User: The target is a bacterial carrier domain-containing protein: MSSNTQEAAVLEAIYQALRTLNEERGPEEQIAIGPDTCLFGEGSALDSLSLVSVIVDLETSVSDQFGKAISLTDDKAMSRDPVPFTDVGALKTYILELLA

The starting nanobody, numbered sequentially like the target, is: QVQLVESGGGLVQPGGSLRLSCVASGFTSFESLLSVDGWFRQAPGKEREGLSRIGDAMNPETSYSDSVKGRFTISRDNAKNTVYLQMNSLKPEDTAVYYCARENLLVRRGGGYDYWGQGTQVTVSS

The predicted pose of the binder on its target:
């Protein structure tokens, strides 16, 4: 799979996890979905349980789609700057690194 | 292996102070950031009582039972993987075994505390 195709597929997986979360939310609670959506820390669009749901969904969907088991919660993730859940862009970059 | 270990208990006179520590080990950094921590106590012949709670790093609000509010303070040092209970104005009624407990949100999505320490004795007596 080419790097551009893989990057787009990873980004779409992240967006789909956020859309799935939005399906269970009311109109006033919808998460704005984009590359700058903050996932963790101050200004996060997610509460703690929503973040856990996104992590579980992504670990499953990315592992299934790319045939490689990944973990988004090990200490390697938290040693990065920025940490992967800073925003969608940082998370995409980290997942691509795990797939390399 | 995952464990919580309390320390800082002991004998103290009424009106005195103690600071309990709870060191968490075996959790990843991200697990620790998405963990809720609490302090409990159990006196002989009584049911275990929840005393205080501190939320995960995304929502680190604290709460206290009425029996300790204003006298006890929960805090956490994420760099040391340690949760504290500062106990001031101690009374004989505070005599109990004190436990720390942790809910790991990544392992258990909602619900009660998953991990418990072995406890530390606090005795308040003249």

Advisor: All structures and binding outcomes here are computer predictions, not measurements.

User: What happens with binder aspartate 56 to tyrosine, methionine 58 to glutamine and leucine 106 to phenylalanine?

Advisor: Predicted binding is weaker. Originally, Asp56 hydrogen-bonds to target Ser48, Met58 lies against target Phe40, Asp47 and Leu51, and Leu106 meets target Val52 and Thr73. The variant cannot be placed reliably, so the starting design remains the baseline.

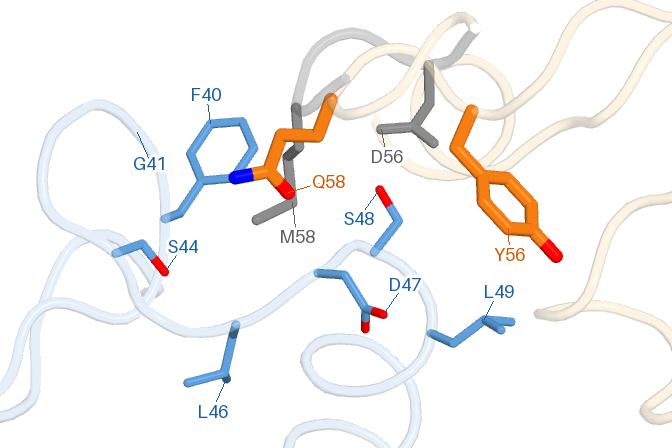
Methionine 58 to glutamine and aspartate 56 to tyrosine, old side chains gray and new orange, with target Phe40, Asp47 and Ser48 in blue. Throughout, dashed lines are the polar contacts of just the one model drawn; the text follows the consensus of the predictions, so the two can differ.

User: And serine 29 to lysine, phenylalanine 30 to leucine and arginine 109 to lysine?

Advisor: The predicted effect is negative. In CDR1, Ser29 hydrogen-bonds to target Asp75, while Phe30 sits against a largely hydrophobic target patch: Phe40, Ile55, Thr73, Met78 and Phe85. Arg109 only grazes the target, so CDR1 is the likelier cause, though no dependable structure confirms this.

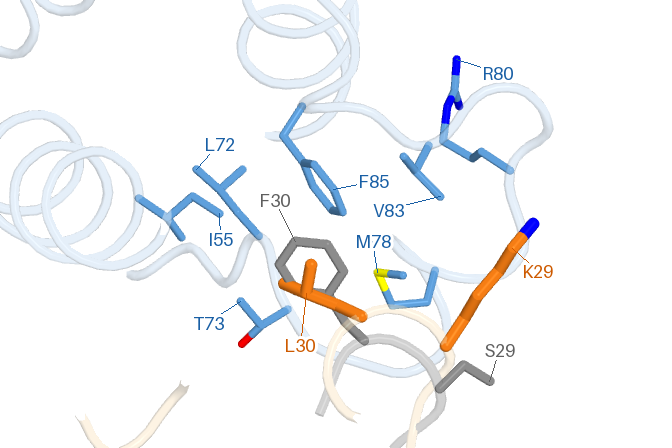
Phenylalanine 30 to leucine and serine 29 to lysine, with target Ile55, Met78 and Phe85.

User: What about serine 29 to tryptophan alone?

Advisor: Binding is predicted to weaken. The bulky ring may forfeit serine's hydrogen bond to target Asp75 and fit poorly beside Met78, but its placement is uncertain.

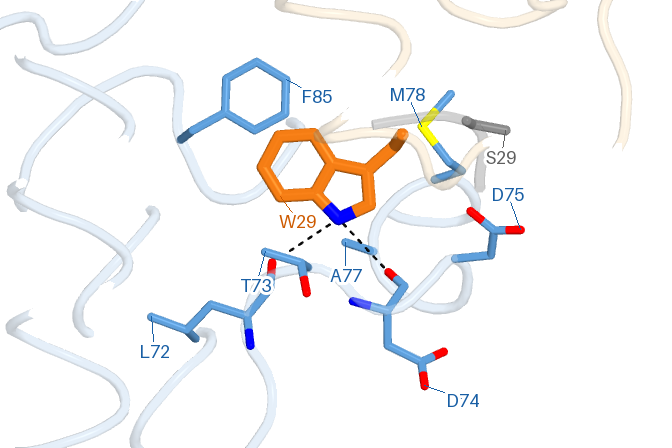
Serine 29 to tryptophan, with target Asp75 and Met78.

User: Threonine 28 to serine, phenylalanine 30 to valine and leucine 106 to asparagine?

Advisor: Predicted binding is weaker. Baseline Thr28 hydrogen-bonds to the backbone of target Thr73, and the variant's contacts are unresolved. All three substitutions remove nonpolar surface, which plausibly loosens packing.

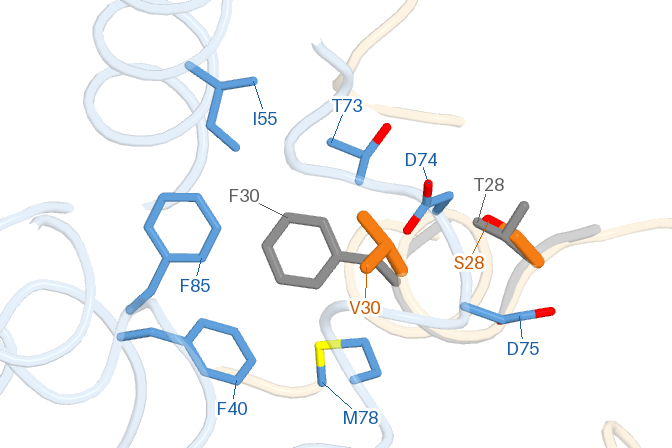
Phenylalanine 30 to valine and threonine 28 to serine, overlaid on the earlier pose with target Thr73 and Met78.

User: Phenylalanine 30 to leucine, aspartate 56 to proline and glycine 112 to glutamate?

Advisor: The predicted effect is negative. An aromatic ring and the carboxylate bonding to target Ser48 both go, while Gly112 has no lasting contact to lose. Without a trustworthy structure, the cause stays open.

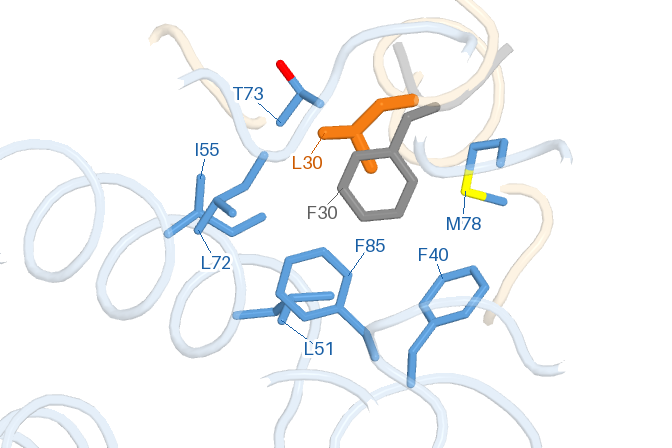
Phenylalanine 30 to leucine, overlaid on the earlier pose with target Phe40, Met78 and Phe85.

User: Asparagine 59 to glutamate, valine 107 to leucine and arginine 108 to leucine?

Advisor: Predicted binding is stronger, and all three enter the baseline. None of the old residues touches the target consistently. Now Leu108 in CDR3 rests on target Val52 and Val56, a nonpolar helix surface suited to leucine. Glu59 in CDR2 hydrogen-bonds to target Ser48, despite the like charge of Asp47 nearby. Leu107 makes no stable contact. Either new interaction could explain the gain.

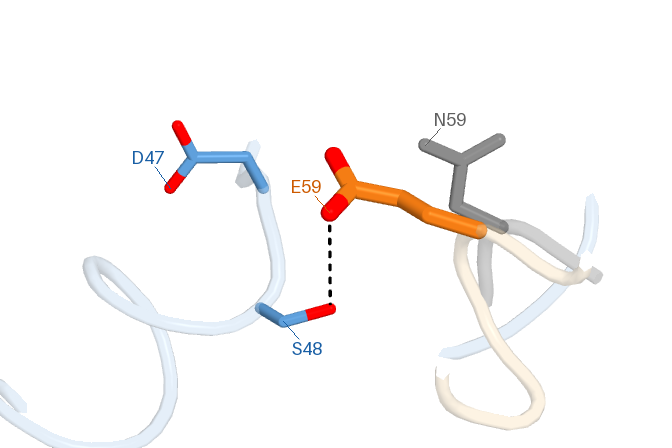
Asparagine 59 to glutamate, with target Asp47 and Ser48.

User: Phenylalanine 30 to leucine, leucine 105 to tyrosine and leucine 108 to valine?

Advisor: This weakens predicted binding. Leu30 loses target Phe40 and Ile55, and Val108 loses both target valines, suggesting that the smaller side chains fall short. Tyr105 keeps the contact with target Leu49. Binder Glu59 also loses its hydrogen bond.

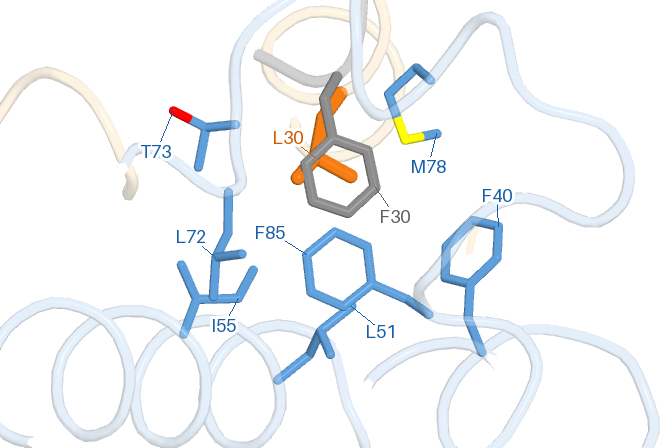
Phenylalanine 30 to leucine, with target Phe40, Ile55 and Met78.

User: What does serine 29 to arginine do?

Advisor: Predicted binding is about unchanged, so Ser29 stays. Arginine keeps the backbone hydrogen bond to target Asp75 and the packing against Met78. The side-chain hydrogen bond disappears, so it seems dispensable in this baseline.

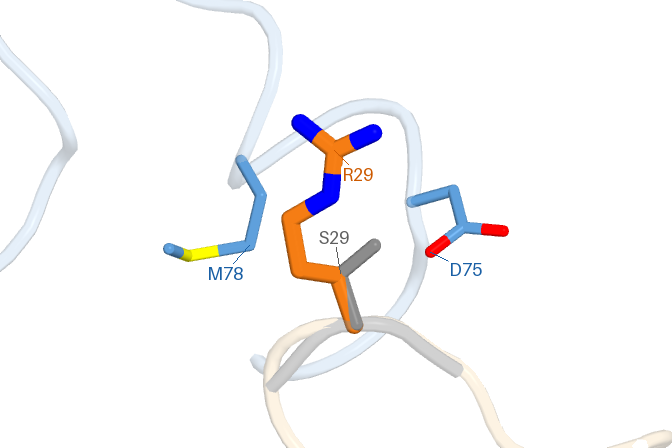
Serine 29 to arginine, with target Asp75 and Met78.

User: Phenylalanine 30 to isoleucine with methionine 58 to phenylalanine?

Advisor: The predicted effect is roughly neutral, and neither is kept. Ile30 retains only target Thr73 and Met78, while Phe58 holds target Phe40 but loses Leu51. Binder Leu34 newly meets target Ser48 and Val52, perhaps compensating.

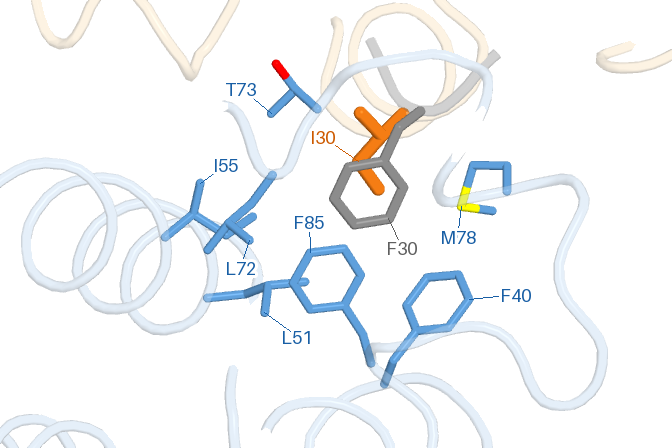
Phenylalanine 30 to isoleucine, with target Phe40, Thr73 and Met78.

User: Aspartate 56 to proline on its own?

Advisor: Binding is predicted to strengthen, and Pro56 joins the baseline. It trades a hydrogen bond to target Ser48 for packing against it. Binder Leu34 also reaches Ser48, Thr28 meets target Asp75, and Glu59 touches target Asp47 without their charges sitting close, though Met58 loses target Leu51. Closer fit and less repulsion may explain the gain. The earlier setback involving this proline probably reflects its companions or the different baseline.

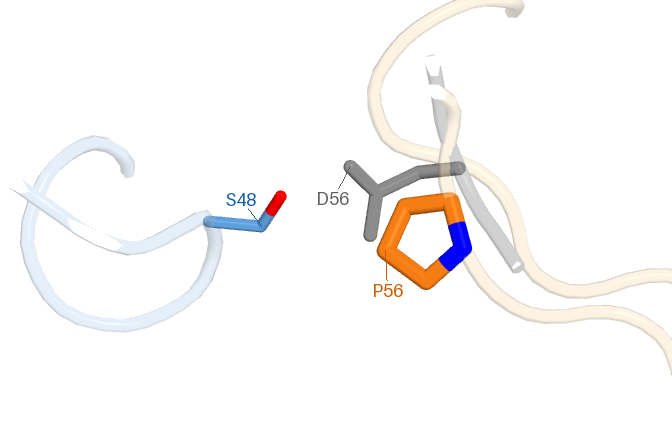
Aspartate 56 to proline, with target Ser48.

User: Glutamate 31 to arginine and asparagine 104 to aspartate?

Advisor: The predicted effect is positive, and both carry forward. Unlike glutamate, arginine can donate hydrogen bonds, and Arg31 forms one with the backbone of target Thr73. Position 104 has no persistent contact either way, though its contribution cannot be separated. The interface also shifts: binder Thr28 and Leu106 gain target Met78, and Phe30 exchanges target Thr73 for Val83. Thr28 gives up its bond to target Thr73, and Ser29 its backbone bond to target Asp75.

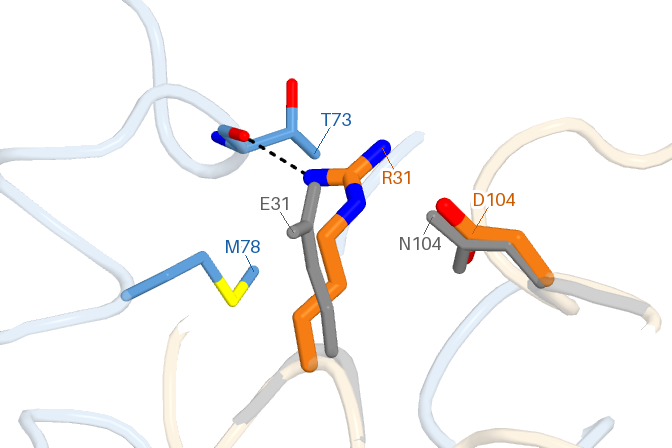
Glutamate 31 to arginine and asparagine 104 to aspartate, with target Thr73 and Met78 and the old binder overlaid on the new pose.

User: Proline 56 to alanine, leucine 105 to phenylalanine and leucine 106 to arginine?

Advisor: Predicted binding is far weaker. Baseline Pro56 contacts target Ser48, Leu105 merely brushes the surface, and Leu106 lies against target Val52 and Met78. A charge at that greasy site is a plausible cause, but no reliable complex emerges.

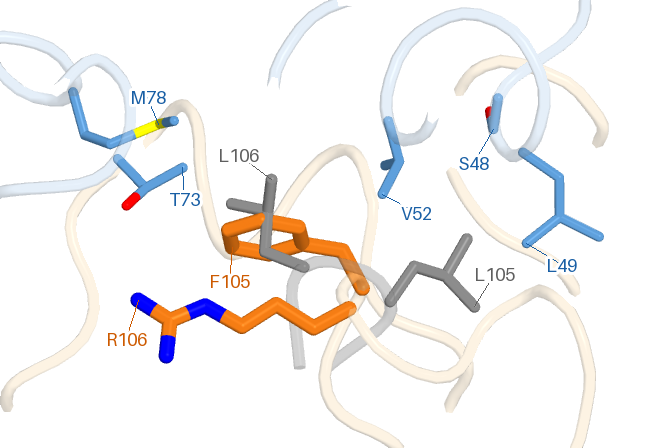
Leucine 105 to phenylalanine and leucine 106 to arginine, overlaid on the earlier pose with target Leu49, Val52 and Met78.

User: Phenylalanine 30 to leucine, arginine 31 to glutamate and glycine 112 to glutamate?

Advisor: The predicted effect is strongly negative. Leu30 loses target Phe40 and Val83, Glu31 drops the bond to target Thr73, and Glu112 finds no steady partner. Binder Thr28 and Leu106 leave target Met78. The older CDR1 hydrogen bonds return, apparently without making up the loss.

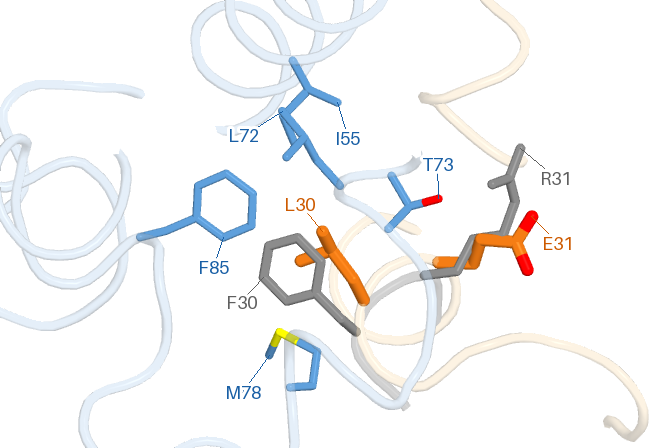
Phenylalanine 30 to leucine and arginine 31 to glutamate, with target Thr73 and Met78 and the old binder overlaid on the new pose.

User: Threonine 28 to arginine, phenylalanine 30 to aspartate and leucine 106 to phenylalanine?

Advisor: Much weaker binding is predicted. Baseline Thr28 fits against target Met78 and Ser79, and Phe30 against target Phe40, Met78, Val83 and Phe85. The new contacts are uncertain, but burying aspartate in that hydrophobic patch is likely costly.

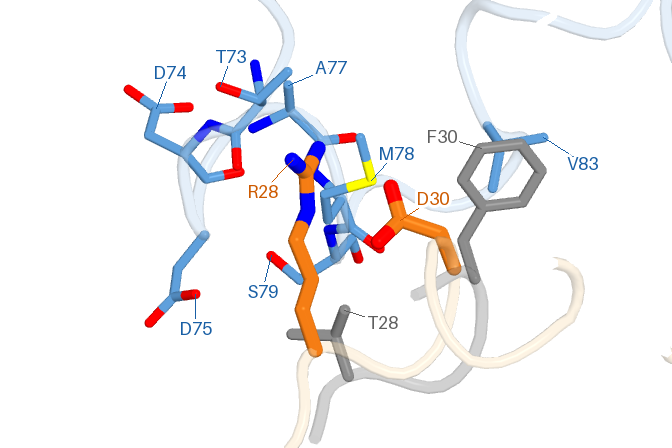
Phenylalanine 30 to aspartate and threonine 28 to arginine, overlaid on the earlier pose with target Met78, Ser79 and Val83.

User: How about glutamate 59 to histidine?

Advisor: This single substitution makes predicted binding far weaker. Glu59 hydrogen-bonds to both the backbone and side chain of target Ser48. Histidine probably cannot reproduce that carboxylate grip, although the variant yields no clear binding arrangement.

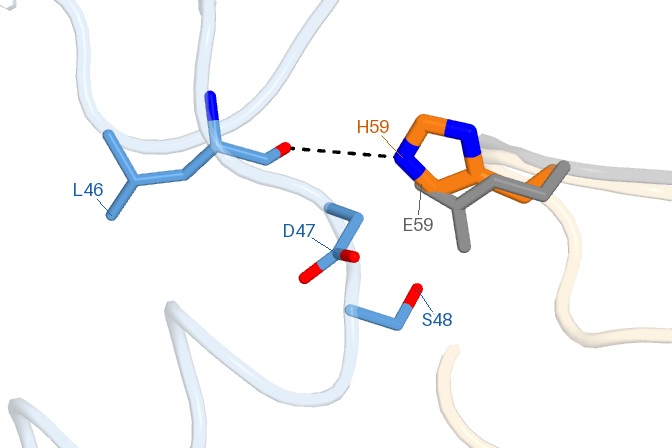
Glutamate 59 to histidine, with target Leu46, Asp47 and Ser48.

User: Leucine 33 to asparagine, leucine 105 to arginine and leucine 106 to phenylalanine?

Advisor: The predicted effect is large and negative. Baseline Leu33 touches target Phe40, which polar asparagine should suit less, and Phe106 may crowd target Val52 and Met78. With the variant's position unresolved, both explanations are tentative.

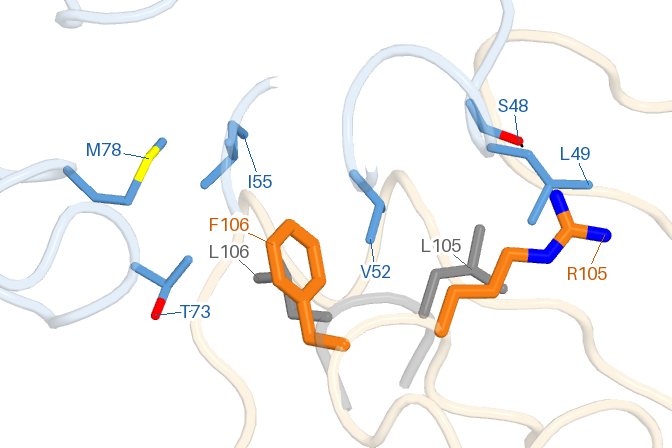
Leucine 106 to phenylalanine and leucine 105 to arginine, with target Leu49, Val52 and Met78.

User: Leucine 105 to methionine and leucine 108 to lysine?

Advisor: Predicted binding weakens sharply. Leu105 is peripheral, whereas Leu108 covers target Val52 and Val56, so lysine's charge is the likelier problem. No dependable structure shows this, but the original Arg108 also fails to engage those valines.

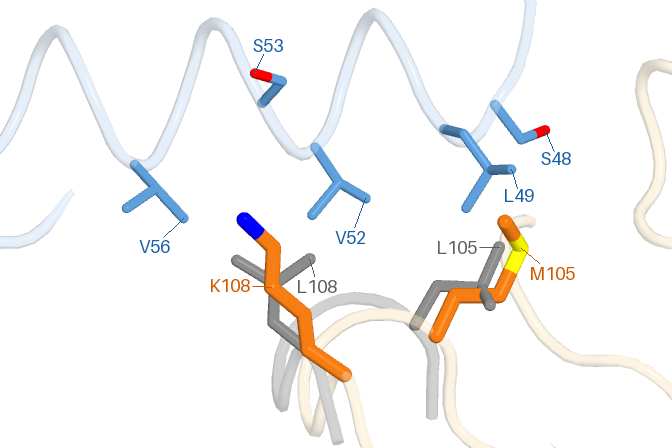
Leucine 108 to lysine and leucine 105 to methionine, with target Leu49, Val52 and Val56.

User: Which design is best overall, and what does this target want?

Advisor: The best design is: QVQLVESGGGLVQPGGSLRLSCVASGFTSFRSLLSVDGWFRQAPGKEREGLSRIGPAMEPETSYSDSVKGRFTISRDNAKNTVYLQMNSLKPEDTAVYYCAREDLLLLRGGGYDYWGQGTQVTVSS

It carries Arg31, Pro56, Glu59, Asp104, Leu107 and Leu108. Its predicted binding is far stronger than the starting design's, with moderate confidence in the interface.

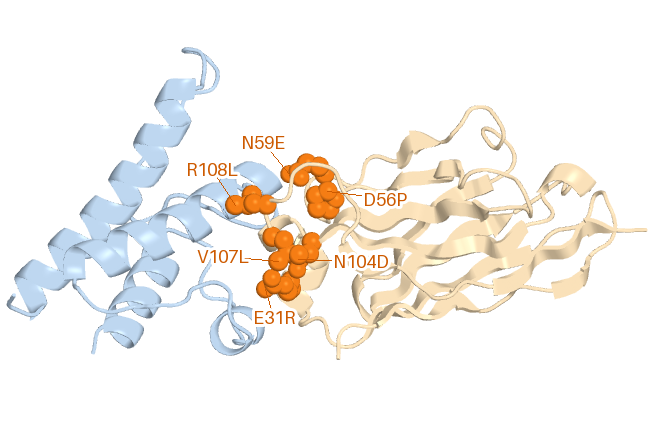
The final complex, target pale blue and binder pale orange, with side chains that differ from the start as orange spheres.

The predictions favor hydrophobic contacts supported by a few hydrogen bonds. Binder Phe30 covers the target patch around Phe40 and Met78, with nonpolar Leu33 and Met58 also meeting target Phe40. Leucines at binder positions 106 and 108 suit target Val52, Val56 and Met78. Among polar contacts, Glu59 bonding to target Ser48 has the clearest support, with proline preferred over aspartate at nearby position 56. Binder Thr28 and Arg31 add hydrogen bonds to the target backbone.

The predictions disfavor histidine at 59 and tryptophan at 29. Combined substitutions also suggest avoiding charged or polar residues at 30, 33, 106 and 108, phenylalanine at 106, and smaller side chains at 30 or 108, although Ile30 is tolerated alongside Phe58.